Scientist: The target is large ribosomal subunit protein uL30 from Thermoplasma volcanium: MLAVIRIRGRTGIKQDIEDTAHLLRLNRINHLVLLQEDAVTKGMLQKVKDYVTWGEIDVDTLEVLLKNRCLFKGRRKLTEEELKDVTGFGSYRDLAKALVDGKIKFSEINDVVPVIRLNPPYKGYEAIKTSYRNGGSAGYRGKDINNLIRRMIIPGVDLNGQREN

The starting nanobody, numbered sequentially along its chain, is: AVQLQASGGGFVQPGGSLRLSCAASGFTIDSYAPGWFRQAPGKEREFVSAIGPSGSTTYYADSVKGRFTISRDNSKNTVYLQMNSLRAEDTATYYCAAWDDDSDDFDDELDYWGQGTQVTVSS

A model of the two together, with the target as the first chain:
């Protein structure tokens, strides 16, 4: 399961890159999508690589993300009881496990808003015009995507200090 | 009301061609990212093809690449899927979809799906 976050806006963007970001549903900075990796999504990520950052999301981070930021029809946050009625999953942890295991696709969940809106990261991005490999923010960051997401869930809060190692 | 209407399905022999159309009403399709999906009986719905809002950027599933061509005509609010060299494994219900990525505090920001059109490829 890949989490992909848009980190740069439209200024100076080439049309094919903006088209591809739109096809990924990444039209605004700090929006997150959850993707299954296949040949098509690999090609799309390569096209937008300078405007997004991505990596493999873990179950613990995904659970926290879904509980706090995932919306359903009517822009509603669901309690775990309501989640069971809408999706058939008894908890956000069970939903997160199913997503990470590839048993379901996020965009196909009943009534889900398929884009997750995040806050700007606590203490900001590293550098949005430089690749992650070179000390910036753009492109693949592997499991470090989880650390970034945890700085974006609650405004002005870094949730990384609450994770068990 | 926003609607997508898929049409152009039918019965065809292997190696034949069909052209699917997806007409939009109730919105202008050039503000959405339209695409085609298909679902065979007993299988999960799968991505077929998508075209960006500008009409110049296209993506295809590997199983259809080189045989199918997606296009759009924004003046007619219509997306097309030209299907050539059809095979038995292309038999499915074909759905067009458009997804609205409007982040401006709207209550119902769900994907729009058309009713499907049946494509049957058999000898």
């Amino acid at each position: 399961m890949l989490a992909v976050i848009r980190i740069r806006g439209r200024t100076g963007i080439k049309q094919d890159i903006e088209d591809t970001a739109h096809l990924l549903r990444l039209n605004r900075i700090n929006h997150l999508v959850l993707l299954q990796e296949d040949a098509v999504t690999k090609g799309m990520l390569q096209k937008v690589k300078d405007y997004v950052t991505w990596g493999e999301i873990d179950v613990d981070t995904l659970e926290v993300l879904l509980k706090n930021r995932c919306l359903f029809k009517g822009r509603r946050k669901l309690t775990e009881e309501e989640l069971k009625d809408v999706t058939g999953f008894g908890s956000y942890r069970d939903l997160a496990k199913a997503l990470v295991d590839g048993k379901i696709k996020f965009s196909e969940i009943n009534d889900v808003v398929p884009v997750i809106r995040l806050n700007p990261p606590y203490k900001g991005y590293e550098a949005i015009k430089t690749s992650y490999r070179n000390g910036g923010s753009a492109g693949y960051r592997g499991k470090d995507i989880n650390n970034l997401i945890r700085r974006m869930i609650i405004p002005g809060v870094d949730l990384n200090g609450q994770r068990e190692n | 009301a926003v609607q997508l209407q898929a049409s152009g399905g039918g019965f065809v022999q292997p190696g034949g061609s069909l052209r699917l159309s997806c007409a939009a009403s109730g919105f202008t399709i050039d503000s959405y990212a339209p695409g085609w999906f298909r679902q065979a009986p007993g299988k999960e719905r799968e991505f077929v093809s998508a075209i960006g809002p500008s009409g110049s950027t296209t993506y295809y599933a590997d199983s259809v690449k080189g045989r199918f061509t997606i296009s759009r005509d924004n003046s007619k609010n219509t997306v097309y899927l030209q299907m050539n060299s059809l095979r038995a494994e292309d038999t499915a219900t074909y759905y067009c979809a458009a997804w609205d990525d409007d982040s401006d505090d709207f209550d119902d920001e769900l994907d729009y799906w058309g009713q499907g059109t049946q494509v049957t490829v058999s000898s």

Colleague: Every structure and binding outcome here is predicted rather than measured.

Scientist: The first trial changes the binder's S to I at position 54, S to A at 103 and D to S at 107. Would it bind better or worse?

Colleague: Worse, by prediction. Binder S54 rests against target Q15 and hydrogen-bonds to D19, while the other two only graze the target. The variant has no reliable pose, but losing the hydroxyl at 54 is a plausible cost.

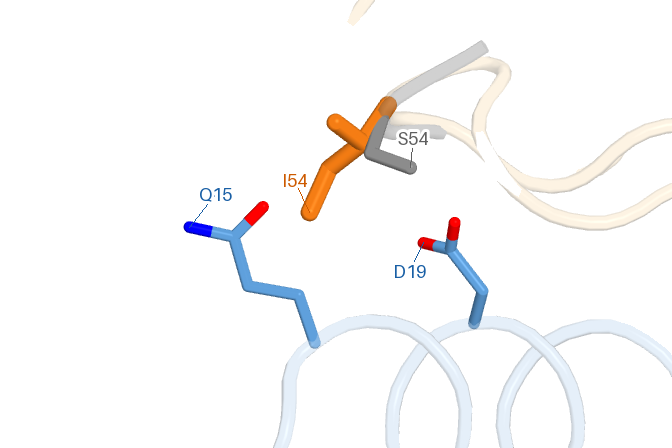
S to I at position 54, with the old side chain gray, the new one orange, and target Q15 and D19 blue. Dashes in these pictures mark polar contacts in a single prediction; the description keeps to bonds found in a majority of the models.

Scientist: Does S to T at position 54, with D to W at 108, lose affinity?

Colleague: Yes, predicted affinity falls, and the pose is uncertain. Binder D108 has no stable contact to lose. Threonine keeps a hydroxyl, so its extra methyl may fit poorly beside target D19, though the tryptophan could also matter.

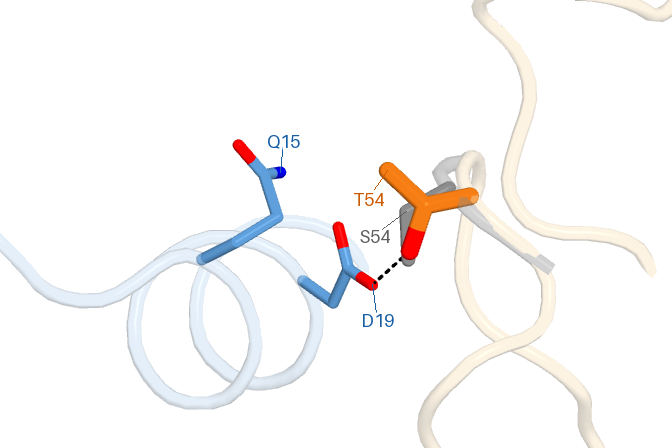
S to T at position 54, beside target Q15 and D19.

Scientist: Do A to N at position 33, S to H at 103 and D to W at 108 weaken or strengthen binding?

Colleague: They strengthen it in the model, making this the parent sequence. Binder N33 keeps alanine's contact with target L23, and its amide hydrogen-bonds to the backbone of target H22. Binder D101 also gains a bond to H22. With H103 and W108 hardly engaged, N33 is the likeliest contributor, though it isn't tested alone.

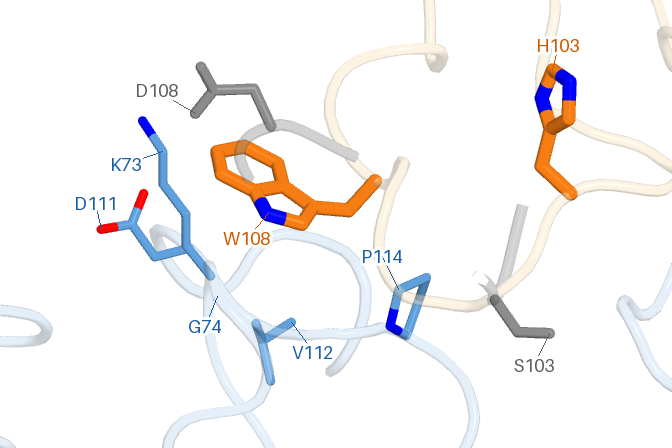
D to W at position 108 and S to H at 103, with the old binder overlaid on the new pose, near target K73, G74, D111, V112 and P114.

Scientist: Would P to M at position 34, E to V at 109 and D to E at 111 bind better or worse than that parent?

Colleague: Far better, the prediction says, and all three mutations carry forward. Binder E111 keeps aspartate's salt bridge to target R25, while M34 and V109 make no lasting contact. Target H22 gains hydrogen bonds from binder N33 and D100 and loses the one from D101. The loops may be settling differently, but contacts at the mutated positions don't explain so large a gain.

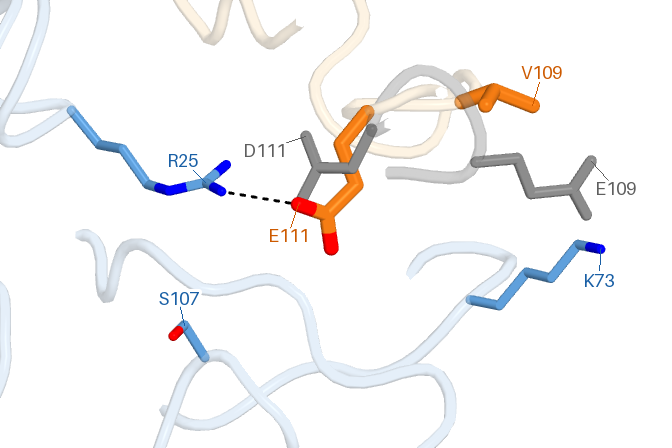
D to E at position 111 and E to V at 109, with target R25, K73 and S107.

Scientist: Is affinity lost with W to Y at position 99 and D to I at 105?

Colleague: Yes, a large loss is predicted, with no dependable pose. Binder W99 lies against target L23 and R25 and hydrogen-bonds to the L23 backbone, whereas D105 only brushes target R75. Tyrosine may be unable to match the indole's shape and donor position.

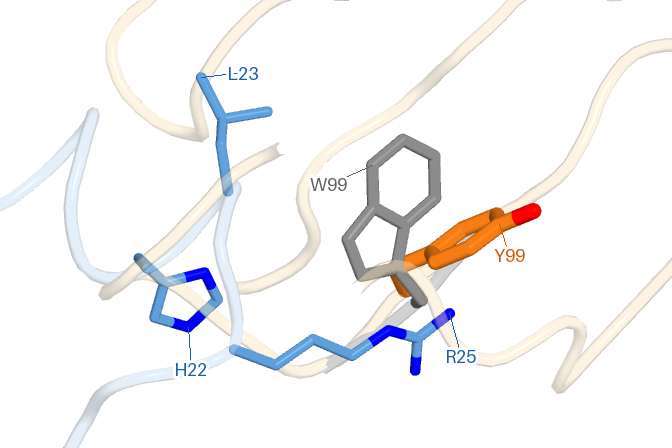
W to Y at position 99, overlaid on the parent pose, with target H22, L23 and R25.

Scientist: Do S to K at position 31, S to D at 54 and D to F at 104 weaken or strengthen binding?

Colleague: They sharply weaken predicted binding. Only the parent's contacts can be trusted here, and binder S31 is peripheral. Aspartate at 54 would face the like charge of target D19, and phenylalanine cannot keep D104's salt bridge to target R28. Either could hurt.

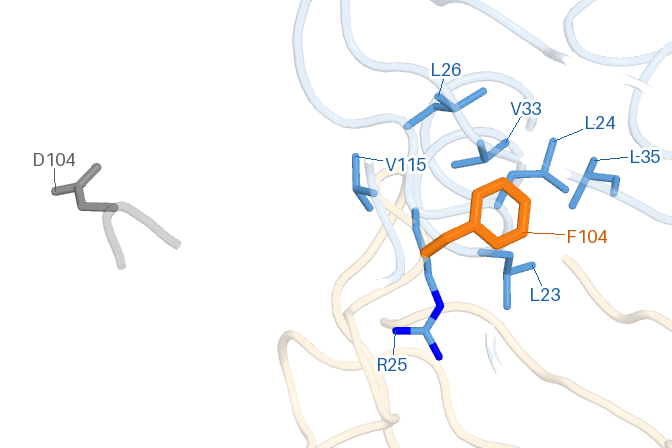
D to F at position 104, overlaid on the parent pose, with target residues including L23, R25 and V115.

Scientist: Would G to A at position 52 with S to R at 56 do better or worse?

Colleague: Better, as modelled, and this becomes the parent sequence. Glycine scarcely reaches target D19 and L23, while alanine's methyl sits against both, perhaps filling a small gap. Binder R56 only skims target Q15, though its share can't be separated. Binder S54 loses its Q15 contact and backbone hydrogen bond but keeps its side-chain bond to D19.

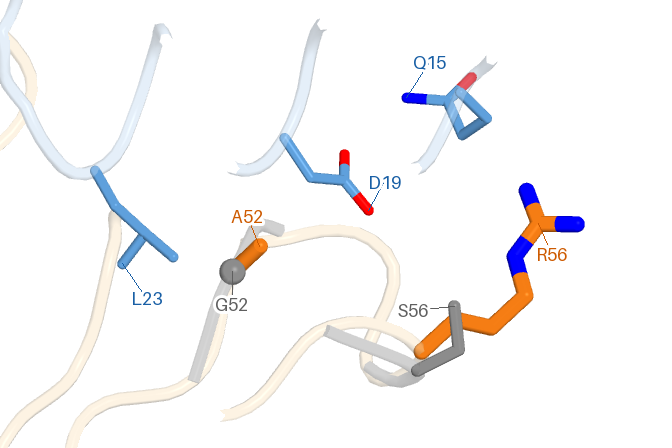
G to A at position 52 and S to R at 56, with target Q15, D19 and L23.

Scientist: Does a variant with R to K at position 56, F to Y at 106 and V to T at 109 lose affinity?

Colleague: No, expected affinity is about the same, and the parent sequence stays. Binder Y106 keeps phenylalanine's contact with target R75, adds V113 and R117, and hydrogen-bonds to R117. K56 and T109 make no consistent contact. The added interactions bring no evident benefit.

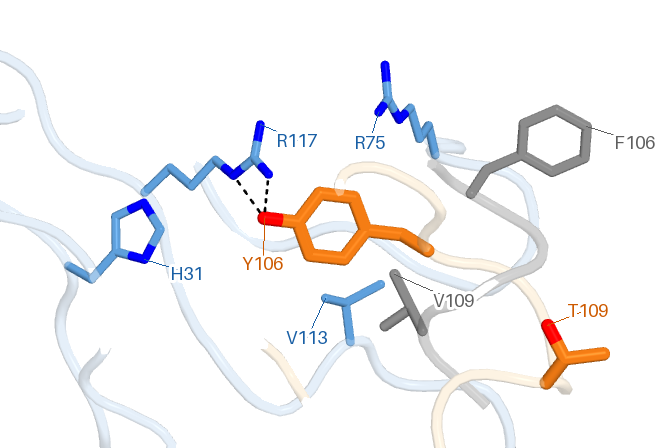
F to Y at position 106 and V to T at 109, with target H31, R75, V113 and R117.

Scientist: Is binding weaker or stronger with R to S at position 56, Y to R at 59 and D to G at 102?

Colleague: Much weaker in the prediction, which can't place the variant reliably. Binder Y59 hydrogen-bonds to target T20 and covers L23, V40 and M44, a greasy patch that probably suits arginine poorly. Glycine also removes the carboxylate that pairs binder D102 with target R10 and R28.

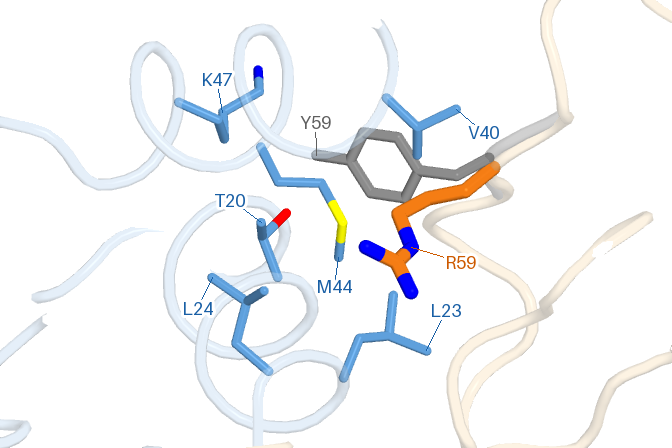
Y to R at position 59, overlaid on the parent pose, with target T20, L23, L24, V40, M44 and K47.

Scientist: Would N to V at position 33, P to N at 53 and D to H at 102 bind better or worse?

Colleague: Far worse, by prediction, with the pose unresolved. Valine cannot supply N33's side-chain hydrogen bonds to target H22, the proline ring against H22 is gone, and histidine lacks D102's negative charge. Any of these might contribute.

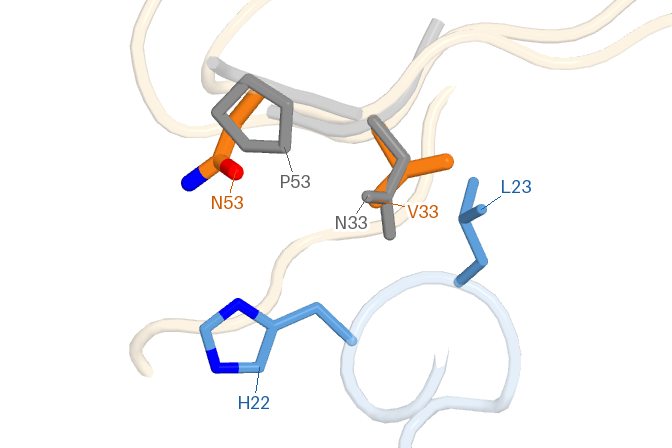
N to V at position 33 and P to N at 53, with target H22 and L23.

Scientist: Does W to E at position 99 with D to F at 102 cost affinity?

Colleague: Yes, computed affinity drops greatly. Binder E99 gains a salt bridge to target R25 but loses tryptophan's bond to the L23 backbone. F102 merely grazes target N27, without the bridges to R10 and R28, and binder D100 lets go of target H22. The new charge pair apparently cannot repay those losses.

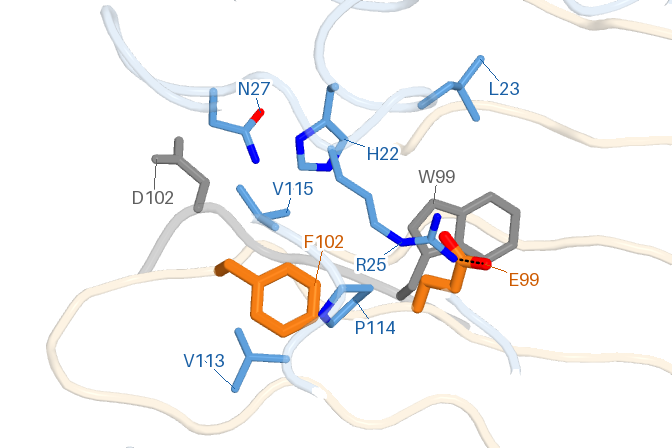
D to F at position 102 and W to E at 99, with target residues including H22, L23, R25 and N27.

Scientist: Do S to Y at position 54, R to S at 56 and T to N at 57 weaken or strengthen binding?

Colleague: They weaken modelled binding greatly, and no clear pose emerges. Binder S54 and T57 both hydrogen-bond to target D19, while R56 is marginal. A bulky ring and an amide may fail to reproduce the fit of those small hydroxyl side chains.

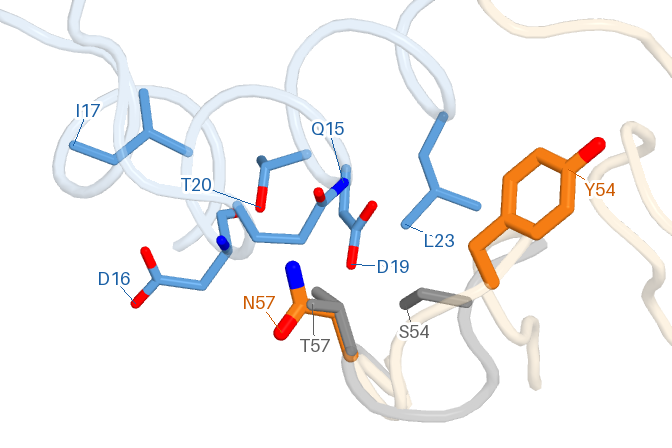
T to N at position 57 and S to Y at 54, overlaid on the parent pose, with target residues including Q15, D16, D19 and T20.

Scientist: What about S to T at position 54, T to H at 57 and D to E at 104: better or worse?

Colleague: Far worse is the prediction, with no trustworthy placement. Both binder residues bonding to target D19 grow and may crowd it. Glutamate keeps the charge that pairs D104 with target R28 and R117, but its longer reach could misalign those bridges.

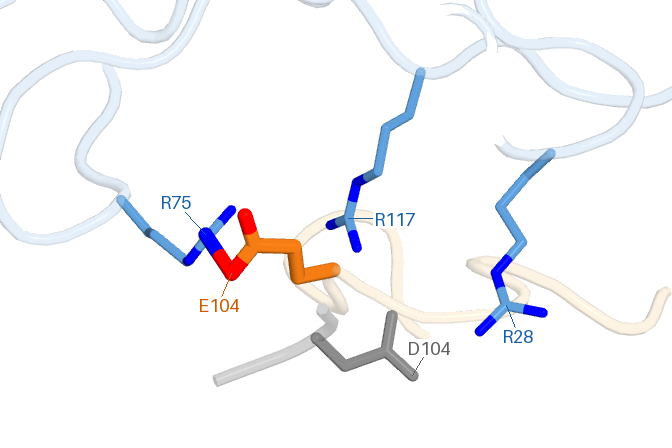
D to E at position 104, with target R28, R75 and R117.

Scientist: Does N to E at position 33 with Y to N at 59 lose affinity?

Colleague: Yes, predicted affinity falls steeply, and the new contacts are uncertain. Glutamate cannot donate a hydrogen bond to the target H22 backbone as asparagine can. At 59, asparagine is probably too small and polar to cover target L23, V40 and M44.

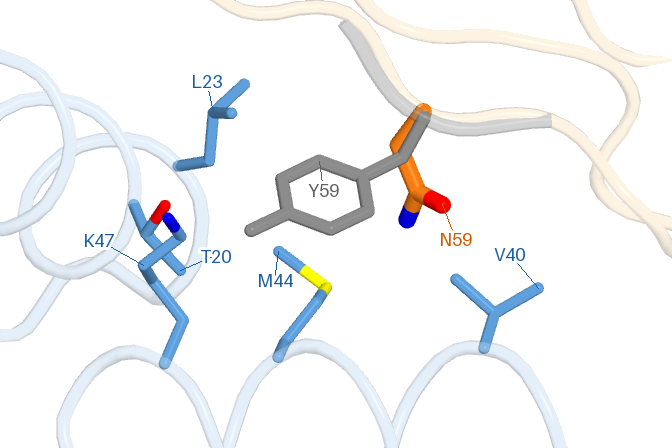
Y to N at position 59, overlaid on the parent pose, with target T20, L23, V40, M44 and K47.

Scientist: Do A to L at position 52, W to D at 99 and D to H at 100 weaken or strengthen binding?

Colleague: They greatly weaken expected binding and leave the pose in doubt. Leucine may overfill alanine's space against target D19 and L23. Aspartate lacks the indole that bonds to the L23 backbone, and histidine may disrupt binder D100's hydrogen bond to target H22.

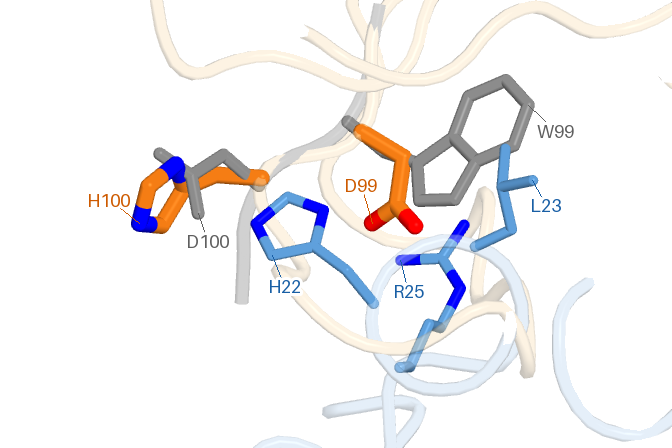
D to H at position 100 and W to D at 99, overlaid on the parent pose, with target H22, L23 and R25.

Scientist: Would N to P at position 33 with D to S at 101 bind better or worse?

Colleague: Far worse in the model. Binder P33 still touches target H22 and L23 but makes no hydrogen bonds, and binder D100 loses H22 too. S101 touches H22 and gains a backbone hydrogen bond with target N27, but gives up aspartate's salt bridge to R25. The new contacts seem a poor substitute for the lost ones.

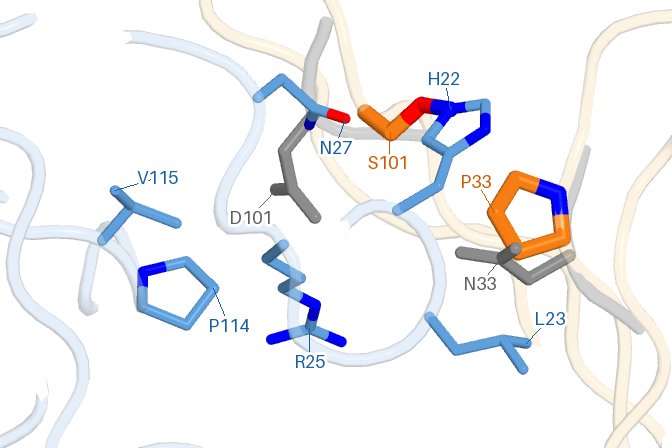
D to S at position 101 and N to P at 33, with target H22, L23, R25, N27, P114 and V115.

Scientist: Which design is best overall?

Colleague: The parent sequence carrying N33, M34, A52, R56, H103, W108, V109 and E111, predicted to bind far better than the start: AVQLQASGGGFVQPGGSLRLSCAASGFTIDSYNMGWFRQAPGKEREFVSAIAPSGRTTYYADSVKGRFTISRDNSKNTVYLQMNSLRAEDTATYYCAAWDDDHDDFDWVLEYWGQGTQVTVSS

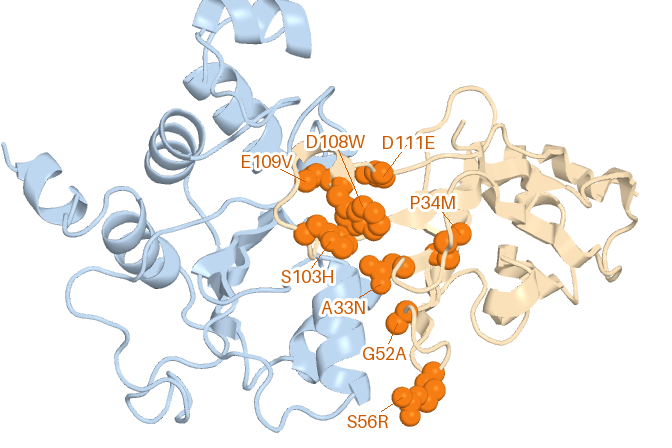
The final complex, with the target pale blue, the binder pale orange and side chains that differ from the start as orange spheres.

Scientist: What does this target want from a binder?

Colleague: The predictions favor a close fit around target D19 to L23. On the binder, that means small hydroxyls at S54 and T57, a methyl at A52, hydrogen bonds from N33 and D100 to target H22, and large aromatics that also hydrogen-bond at Y59 and W99. They also favor acids facing the target's arginines: binder D101 and E111 for R25, D102 for R10 and R28, and D104 for R28 and R117.

Since mutations come in groups, each position's role is an inference. Still, the predictions argue against enlarging binder residues 54 and 57, replacing Y59 or W99, or removing the amide at 33 or the charges at 101, 102 and 104.